The target is Response regulator receiver protein from Nitrosopumilus.

Target sequence: MAITAIVAEDDEANLELFSEILELNNVTILSKVVNGKEAVDSFESQRPDIVFLDIMMPDFDGLYALENIRKIDPSAKVVMVTADTSSESEAILEKLQPNAVIHKPYEVSTITHIIEDKLDLKIQSN

Starting antibody Fv (heavy chain H: and light chain L:, each numbered sequentially): VH: QVQLVQSGAEVKKPGASVKVSCKAFGYTVTRYSIHWVRQAPGQGLEWVGWIPHNGRSTNYAQKFQGRVTMTRDTSISTAYMELSRLRSDDTAVYYCARGNWGILTPPIWGQGTMVTVSS VL: DIQMTQSPSSVSASVGDRVTIACRASESISYWLNWYQQRPGKAPQLLIYAASLLESGVPSRFSGSGSGTDFTLTINSLQPEDFATYYCQQSRDPTVTFGGGTKLEIK

The two are predicted to dock like this:
Amino acid sequence: MAITAIVAEDDEANLELFSEILELNNVTILSKVVNGKEAVDSFESQRPDIVFLDIMMPDFDGLYALENIRKIDPSAKVVMVTADTSSESEAILEKLQPNAVIHKPYEVSTITHIIEDKLDLKIQSN
Amino acid sequence: QVQLVQSGAEVKKPGASVKVSCKAFGYTVTRYSIHWVRQAPGQGLEWVGWIPHNGRSTNYAQKFQGRVTMTRDTSISTAYMELSRLRSDDTAVYYCARGNWGILTPPIWGQGTMVTVSS
Amino acid sequence: DIQMTQSPSSVSASVGDRVTIACRASESISYWLNWYQQRPGKAPQLLIYAASLLESGVPSRFSGSGSGTDFTLTINSLQPEDFATYYCQQSRDPTVTFGGGTKLEIK
């Protein structure tokens, strides 16, 4: 069965690019959302295998989403995507313990490595 | 080194407008938000509003709605706060501060700009 | 808006004392609370973020604790440079709010 995901990113171009990379690697995207509150709501209704969260989204950000998704399901597989790793951001991520962090700019191999090796999920071959 | 440098002190009459600038050094201005916070003499800190990292969807505290506009010019790494229809109780030091998102408040503050409103 | 209530409004203490300052949120903010120090005539400086994490360069005599609605800043073995005003600030909501401040004065 295909791996399912939700992708949360407020920049439309980045959202579409990341989603296309996932789809080309046989990941089914259940929802594409633009803030952390929509990510939590979609997770609650759809229960994807993975949630990909950009940290920097206006209003309800990716850290809000990570915290609240883990309240719904403590075992949820959550991957953060970020362009910035200040020492403060690193300390907060260490406190929140996402399953993985992807730093922008990223390579496709980083995404597939995380899915298979960090999340222990199998990407289906064509 | 990261810093924020604000424009100099202003003296204004009631009913006028003021535009305070905040020039950023040492970082990419499109990666971070700018908050504006004021402090009247002898008083506490009061959030005025912010401009997010993407420059869209500015948000202002309710008491300033309709009187404040926050903008930025990324070509010169400068953020602005304009406050109109000034009254004497707008007399305060106005700070800009760099932030990322709502859970990290900015460790980097400008030096402050005194705005005095008097007749 | 989330209202932040700080207590006490002022405290007198001597060098070497232990001081605690309380901050209460009108609704749960989880651990999304920051503490600032402001010396007279200066901009505020971040001390603690996410309730308990020390900002780089902040001495270990400062500590923060709490979650939900009730938070505490503690200063162990007060130093002369610690006489300042302290503010809490919630960072959960995009509409930022500050506590009223606590002025720490020399006894």

All structures and binding outcomes here are computed predictions, not measurements.

## Design 1: L:A50F

With L:A50F, predicted affinity improves greatly over the starting design. In CDR-L2, L:Ala50 only grazes target Ile92 and Lys95, whereas phenylalanine lies against both and reaches Leu96. The ring probably covers a nonpolar stretch of helix that a methyl group cannot. H:Leu104 loses contact with target Ile92, and L:Tyr31 with target Leu96, but this still becomes the baseline.

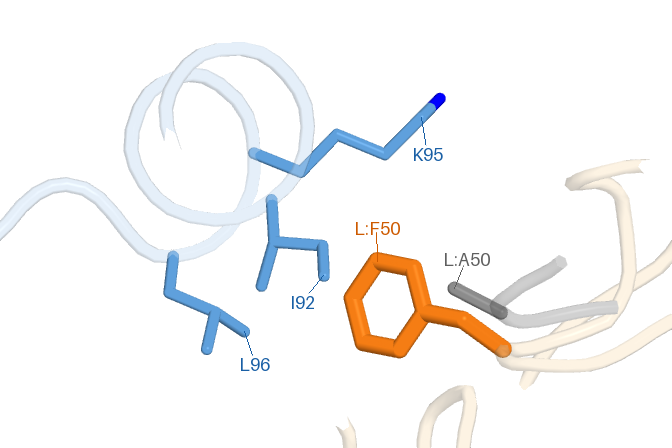
L:A50F, with the old side chain in gray, the new one in orange, and target Ile92, Lys95 and Leu96 in blue. The close-ups each come from a single predicted structure, whose polar contacts are dashed; the text counts only contacts that most of the models share.

## Design 2: H:P52S

The H:P52S variant shows better predicted binding and is carried forward. Proline and serine at this CDR-H2 position both just brush target Asp59, so the contacts don't explain the gain. Removing proline's backbone constraint may help the loop settle.

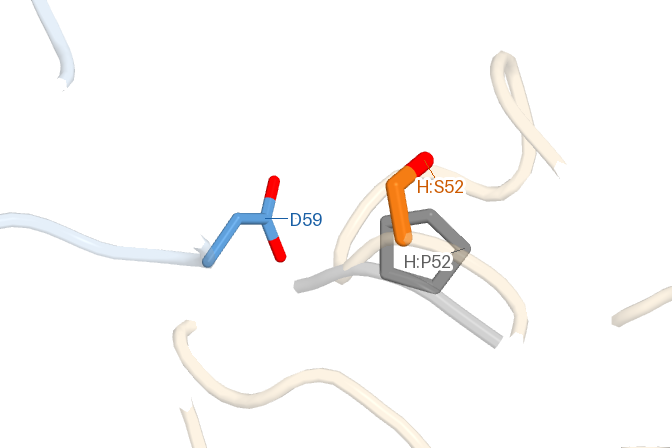
H:P52S beside target Asp59.

## Design 3: L:F50A

What L:F50A produces in the model is much weaker binding. Going back to alanine reduces the ring's contacts with target Ile92, Lys95 and Leu96 to a glancing touch on Lys95. A new hydrogen bond from L:Ser52 to that lysine does not compensate, which supports the value of nonpolar bulk here. The baseline keeps L:Phe50.

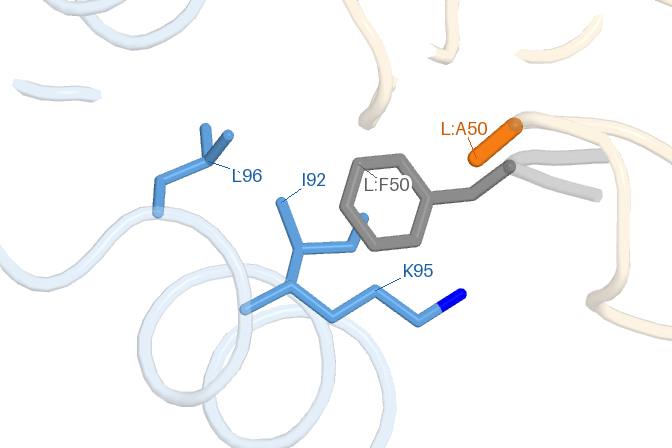
L:F50A with target Ile92, Lys95 and Leu96.

## Design 4: H:S52K

H:S52K is predicted to be strongly affinity-lowering. Where serine only skims target Asp59, lysine forms a salt bridge with target Asp10 and a hydrogen bond to the Met56 backbone. The pose also shifts, bringing H:Asn100, H:Trp101 and L:Trp32 into contact with target Glu88, Asp84 and Ile92, respectively.

However, H:Trp50 leaves target Phe60, and H:His53 loses both its contact with target Pro58 and its backbone hydrogen bond to Asp59. Making room for the long side chain seems to cost more along this target loop than it earns elsewhere. H:Ser52 stays.

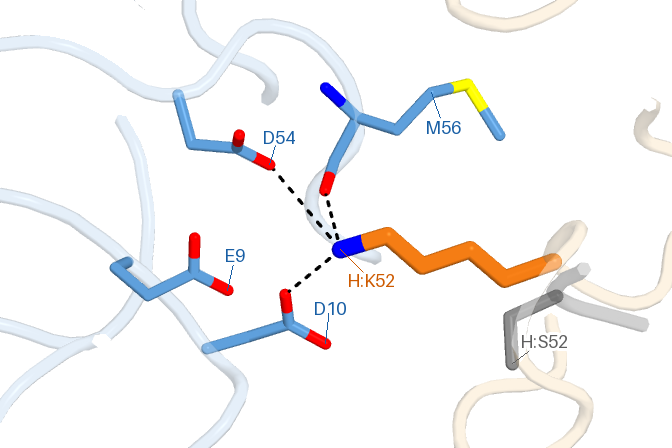
H:S52K with target Glu9, Asp10, Asp54 and Met56, the old binder overlaid on the new pose.

## Design 5: H:I103K+L:Y49N

With H:I103K+L:Y49N present, the binder's hold is expected to stay about the same. In CDR-H3, H:Ile103 makes a backbone hydrogen bond to target Asp61, while lysine finds no lasting partner. Framework residue L:Tyr49 and its replacement both make only marginal contact with target Glu88, which now has the like-charged L:Glu55 nearby. Neither original side chain looks essential in this pose, though their effects could offset each other. Neither mutation is kept.

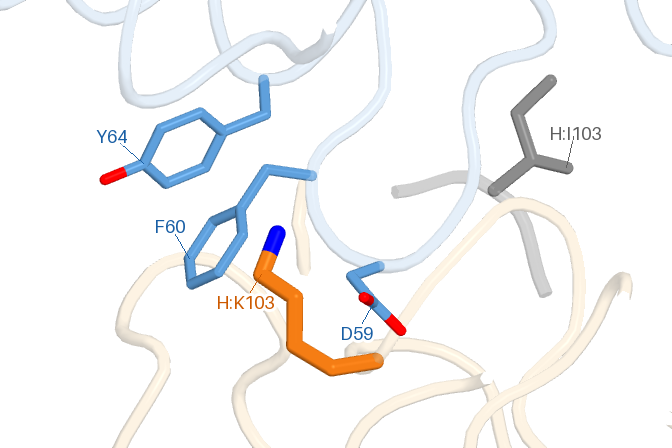
H:I103K with target Asp59, Phe60 and Tyr64, the old binder overlaid on the new pose.

## Design 6: H:W50R

With H:W50R, predicted affinity falls below the baseline. H:Trp50 in CDR-H2 rests against target Asp59 and Phe60, whereas arginine forms a salt bridge with Asp59 and leaves Phe60. Charged groups must shed water to pair up, so this bridge may not repay the lost packing. The mutation is dropped.

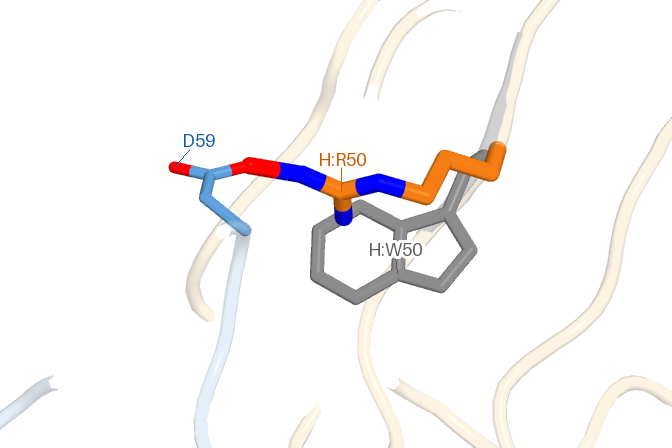
H:W50R with target Asp59, the old binder overlaid on the new pose.

## Design 7: L:W32L

The L:W32L variant shows far poorer computed binding. L:Trp32 in CDR-L1 sits against target Leu63 and Glu67 and also hydrogen-bonds to Glu67. Leucine still touches the glutamate, but it misses Leu63 and its side chain has no hydrogen-bond donor. Those losses apparently outweigh what target Lys71 gains, a salt bridge from L:Glu27 and a contact from L:Arg92. The baseline is unchanged.

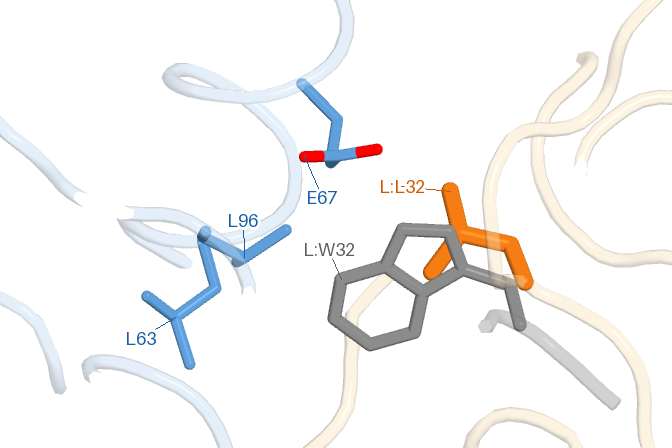
L:W32L with target Leu63, Glu67 and Leu96.

## Design 8: L:W32K

L:W32K produces weaker predicted binding. Lysine lies along target Glu67 and replaces tryptophan's hydrogen bond with a salt bridge, but it too misses target Leu63. Keeping a polar link to the glutamate may be why the penalty is smaller than with leucine. L:Trp32, which supplies both the polar link and the nonpolar reach, stays.

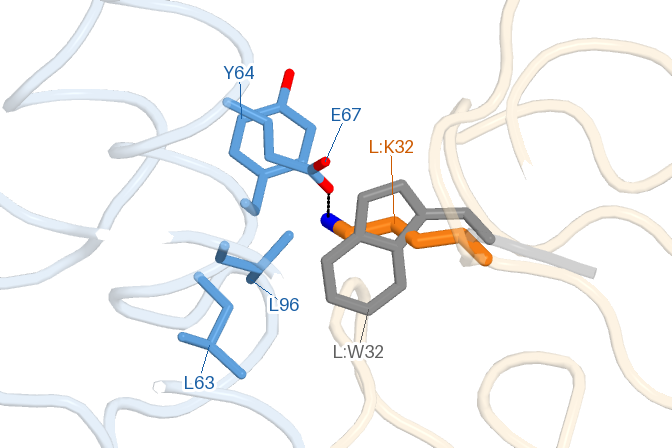
L:W32K with target Leu63, Tyr64, Glu67 and Leu96.

## Design 9: H:S33Y+L:F50M

H:S33Y+L:F50M is modelled as sharply affinity-lowering. In the baseline, H:Ser33 of CDR-H1 hydrogen-bonds to target Asp59, and L:Phe50 covers target Ile92, Lys95 and Leu96. The mutant cannot be placed reliably on the target, so its contacts are unknown. Tyrosine might crowd the loop, or methionine might fit the helix less well, but neither can be blamed individually. Both are discarded.

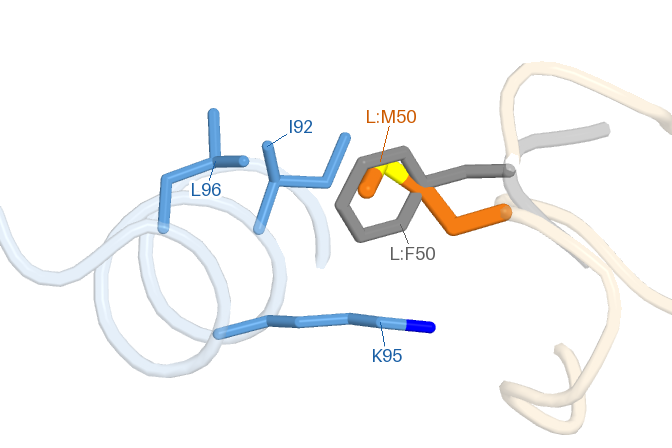
L:F50M with target Ile92, Lys95 and Leu96.

## Design 10: L:L53I

With L:L53I in place, the predicted grip on the target holds roughly steady. L:Leu53 in CDR-L2 leans on target Ile92, and isoleucine keeps that contact while adding target Glu88. An equally large nonpolar side chain seems to do the same job, so the baseline retains leucine.

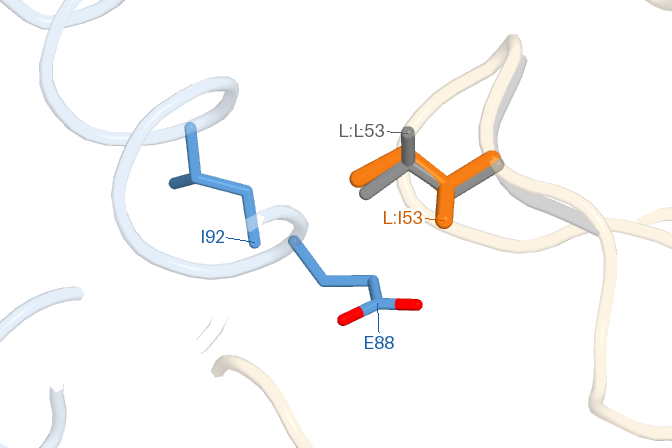
L:L53I with target Glu88 and Ile92.

## Design 11: L:L53V

With L:L53V, computed affinity diminishes versus the baseline. Valine gives up leucine's contact with target Ile92 and scarcely reaches Glu88. It is beta-branched like the tolerated isoleucine but one carbon smaller, so reach is a likelier problem than branching. L:Leu53 stays.

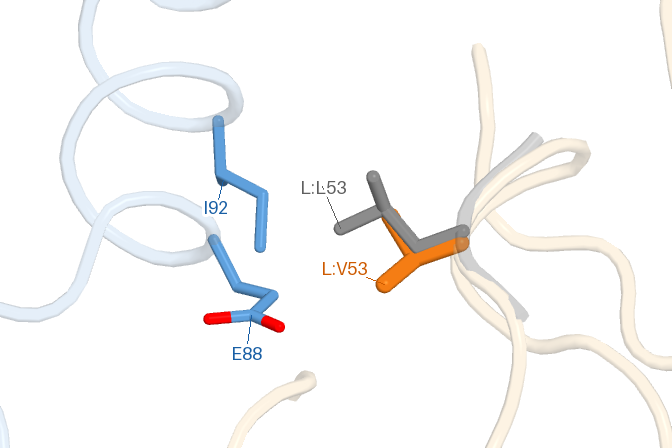
L:L53V with target Glu88 and Ile92.

## Design 12: L:P94E

The L:P94E variant shows better predicted binding. L:Pro94 in CDR-L3 hardly meets target Tyr64, while glutamate settles against target Lys37 and Phe60 and forms a salt bridge with the lysine. This charge pair probably pays off because it adds packing at a position that had little to lose. The mutation joins the baseline.

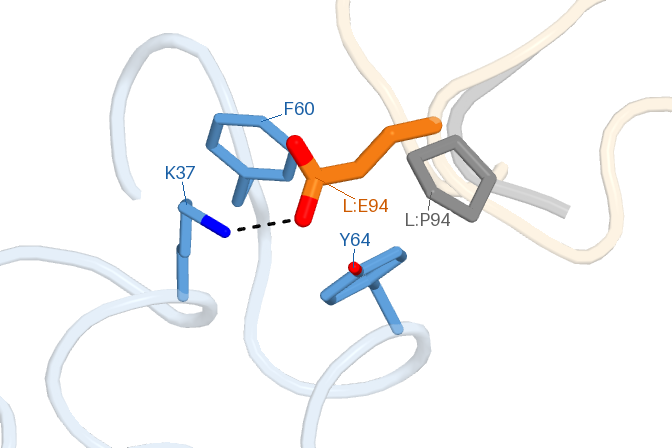
L:P94E with target Lys37, Phe60 and Tyr64.

## Design 13: H:W101K

What H:W101K produces is essentially unaltered binding in the model. H:Trp101 in CDR-H3 makes backbone-to-backbone hydrogen bonds with target Asp59 and Asp61, and lies against Asp59, Phe60 and Tyr64. Lysine preserves all of this except the packing against Asp59. In this pose, the backbone and a long side chain appear to be enough. The baseline keeps tryptophan.

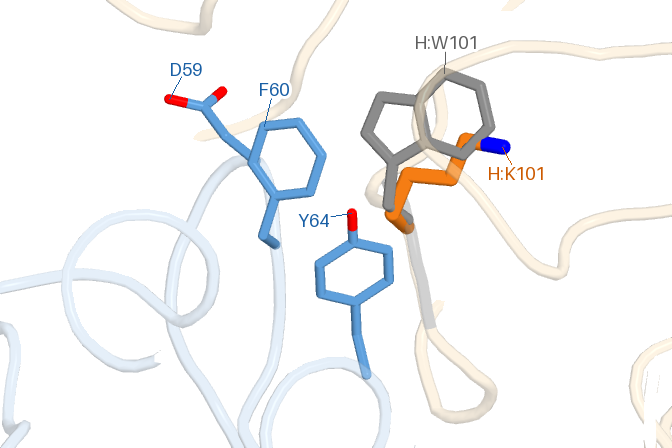
H:W101K with target Asp59, Phe60 and Tyr64.

## Design 14: H:W50P+L:S52D

Provided H:W50P+L:S52D is present, the binder's hold is predicted to tighten. Proline gives up the contacts of H:Trp50 with target Asp59 and Phe60 and makes no stable ones itself. In CDR-L2, L:Ser52 has no consistent partner, while aspartate forms a salt bridge with target Lys95.

The pose shifts as well. H:Trp101 gains target Met56, Leu63 and Glu88, H:Ser33 and H:Asn100 lose their hydrogen bonds to target Asp59, and H:Asn100 leaves target Pro58. The gain could come from the salt bridge, the reseated H:Trp101 or both, since neither mutation is tested alone. Both are kept.

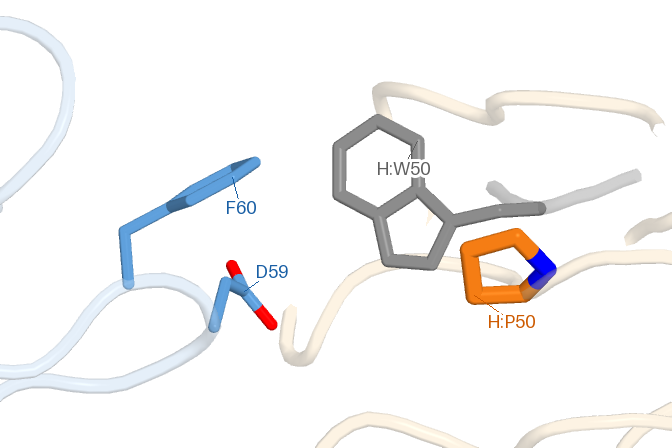
H:W50P with target Asp59 and Phe60.

## The overall best and what the predictions favor

Design 14 is the best overall, with far stronger predicted binding than the start. It carries H:W50P+H:P52S+L:A50F+L:S52D+L:P94E.

Final sequence: VH: QVQLVQSGAEVKKPGASVKVSCKAFGYTVTRYSIHWVRQAPGQGLEWVGPISHNGRSTNYAQKFQGRVTMTRDTSISTAYMELSRLRSDDTAVYYCARGNWGILTPPIWGQGTMVTVSS VL: DIQMTQSPSSVSASVGDRVTIACRASESISYWLNWYQQRPGKAPQLLIYFADLLESGVPSRFSGSGSGTDFTLTINSLQPEDFATYYCQQSRDETVTFGGGTKLEIK

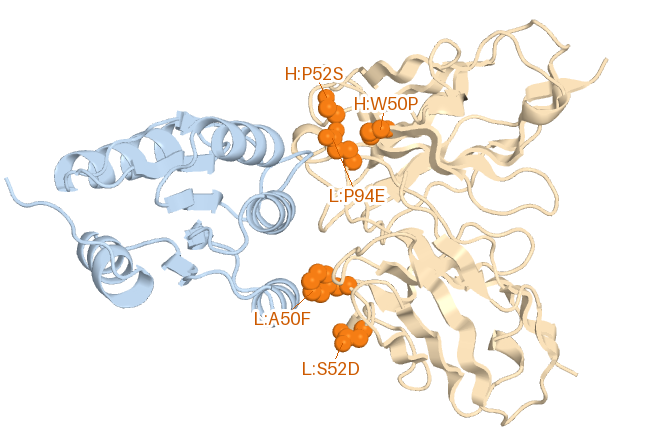
The whole final complex, with the target in pale blue, the binder in pale orange and side chains that differ from the start as orange spheres.

The predictions most clearly favor aromatic side chains against the target's helices. Phenylalanine at L:50 covers target Ile92, Lys95 and Leu96, and tryptophan at L:32 reaches target Leu63 while hydrogen-bonding to Glu67. Nearby, L:53 does best with a nonpolar side chain the size of leucine or isoleucine.

They also favor acidic residues facing the target's lysines. L:Glu94 with target Lys37 has the most direct support, while L:Asp52 with target Lys95 is supported only as part of a double mutation. The final model also pairs L:Glu27 with target Lys71.

On the heavy chain, serine is preferred at H:52. In the final pose, H:Trp101 nestles among target Met56, Leu63, Glu88, Ser89 and Ile92, so its earlier tolerance of lysine may no longer apply. H:Arg31 bridges to target Asp10, and H:His53, H:Gly102 and H:Ile103 hold the target loop from Pro58 to Asp61.

The predictions argue against shrinking L:Phe50, L:Trp32 or L:Leu53. They also argue against a lone mutation that buys a salt bridge at the cost of existing packing, as H:S52K, H:W50R and L:W32K each do.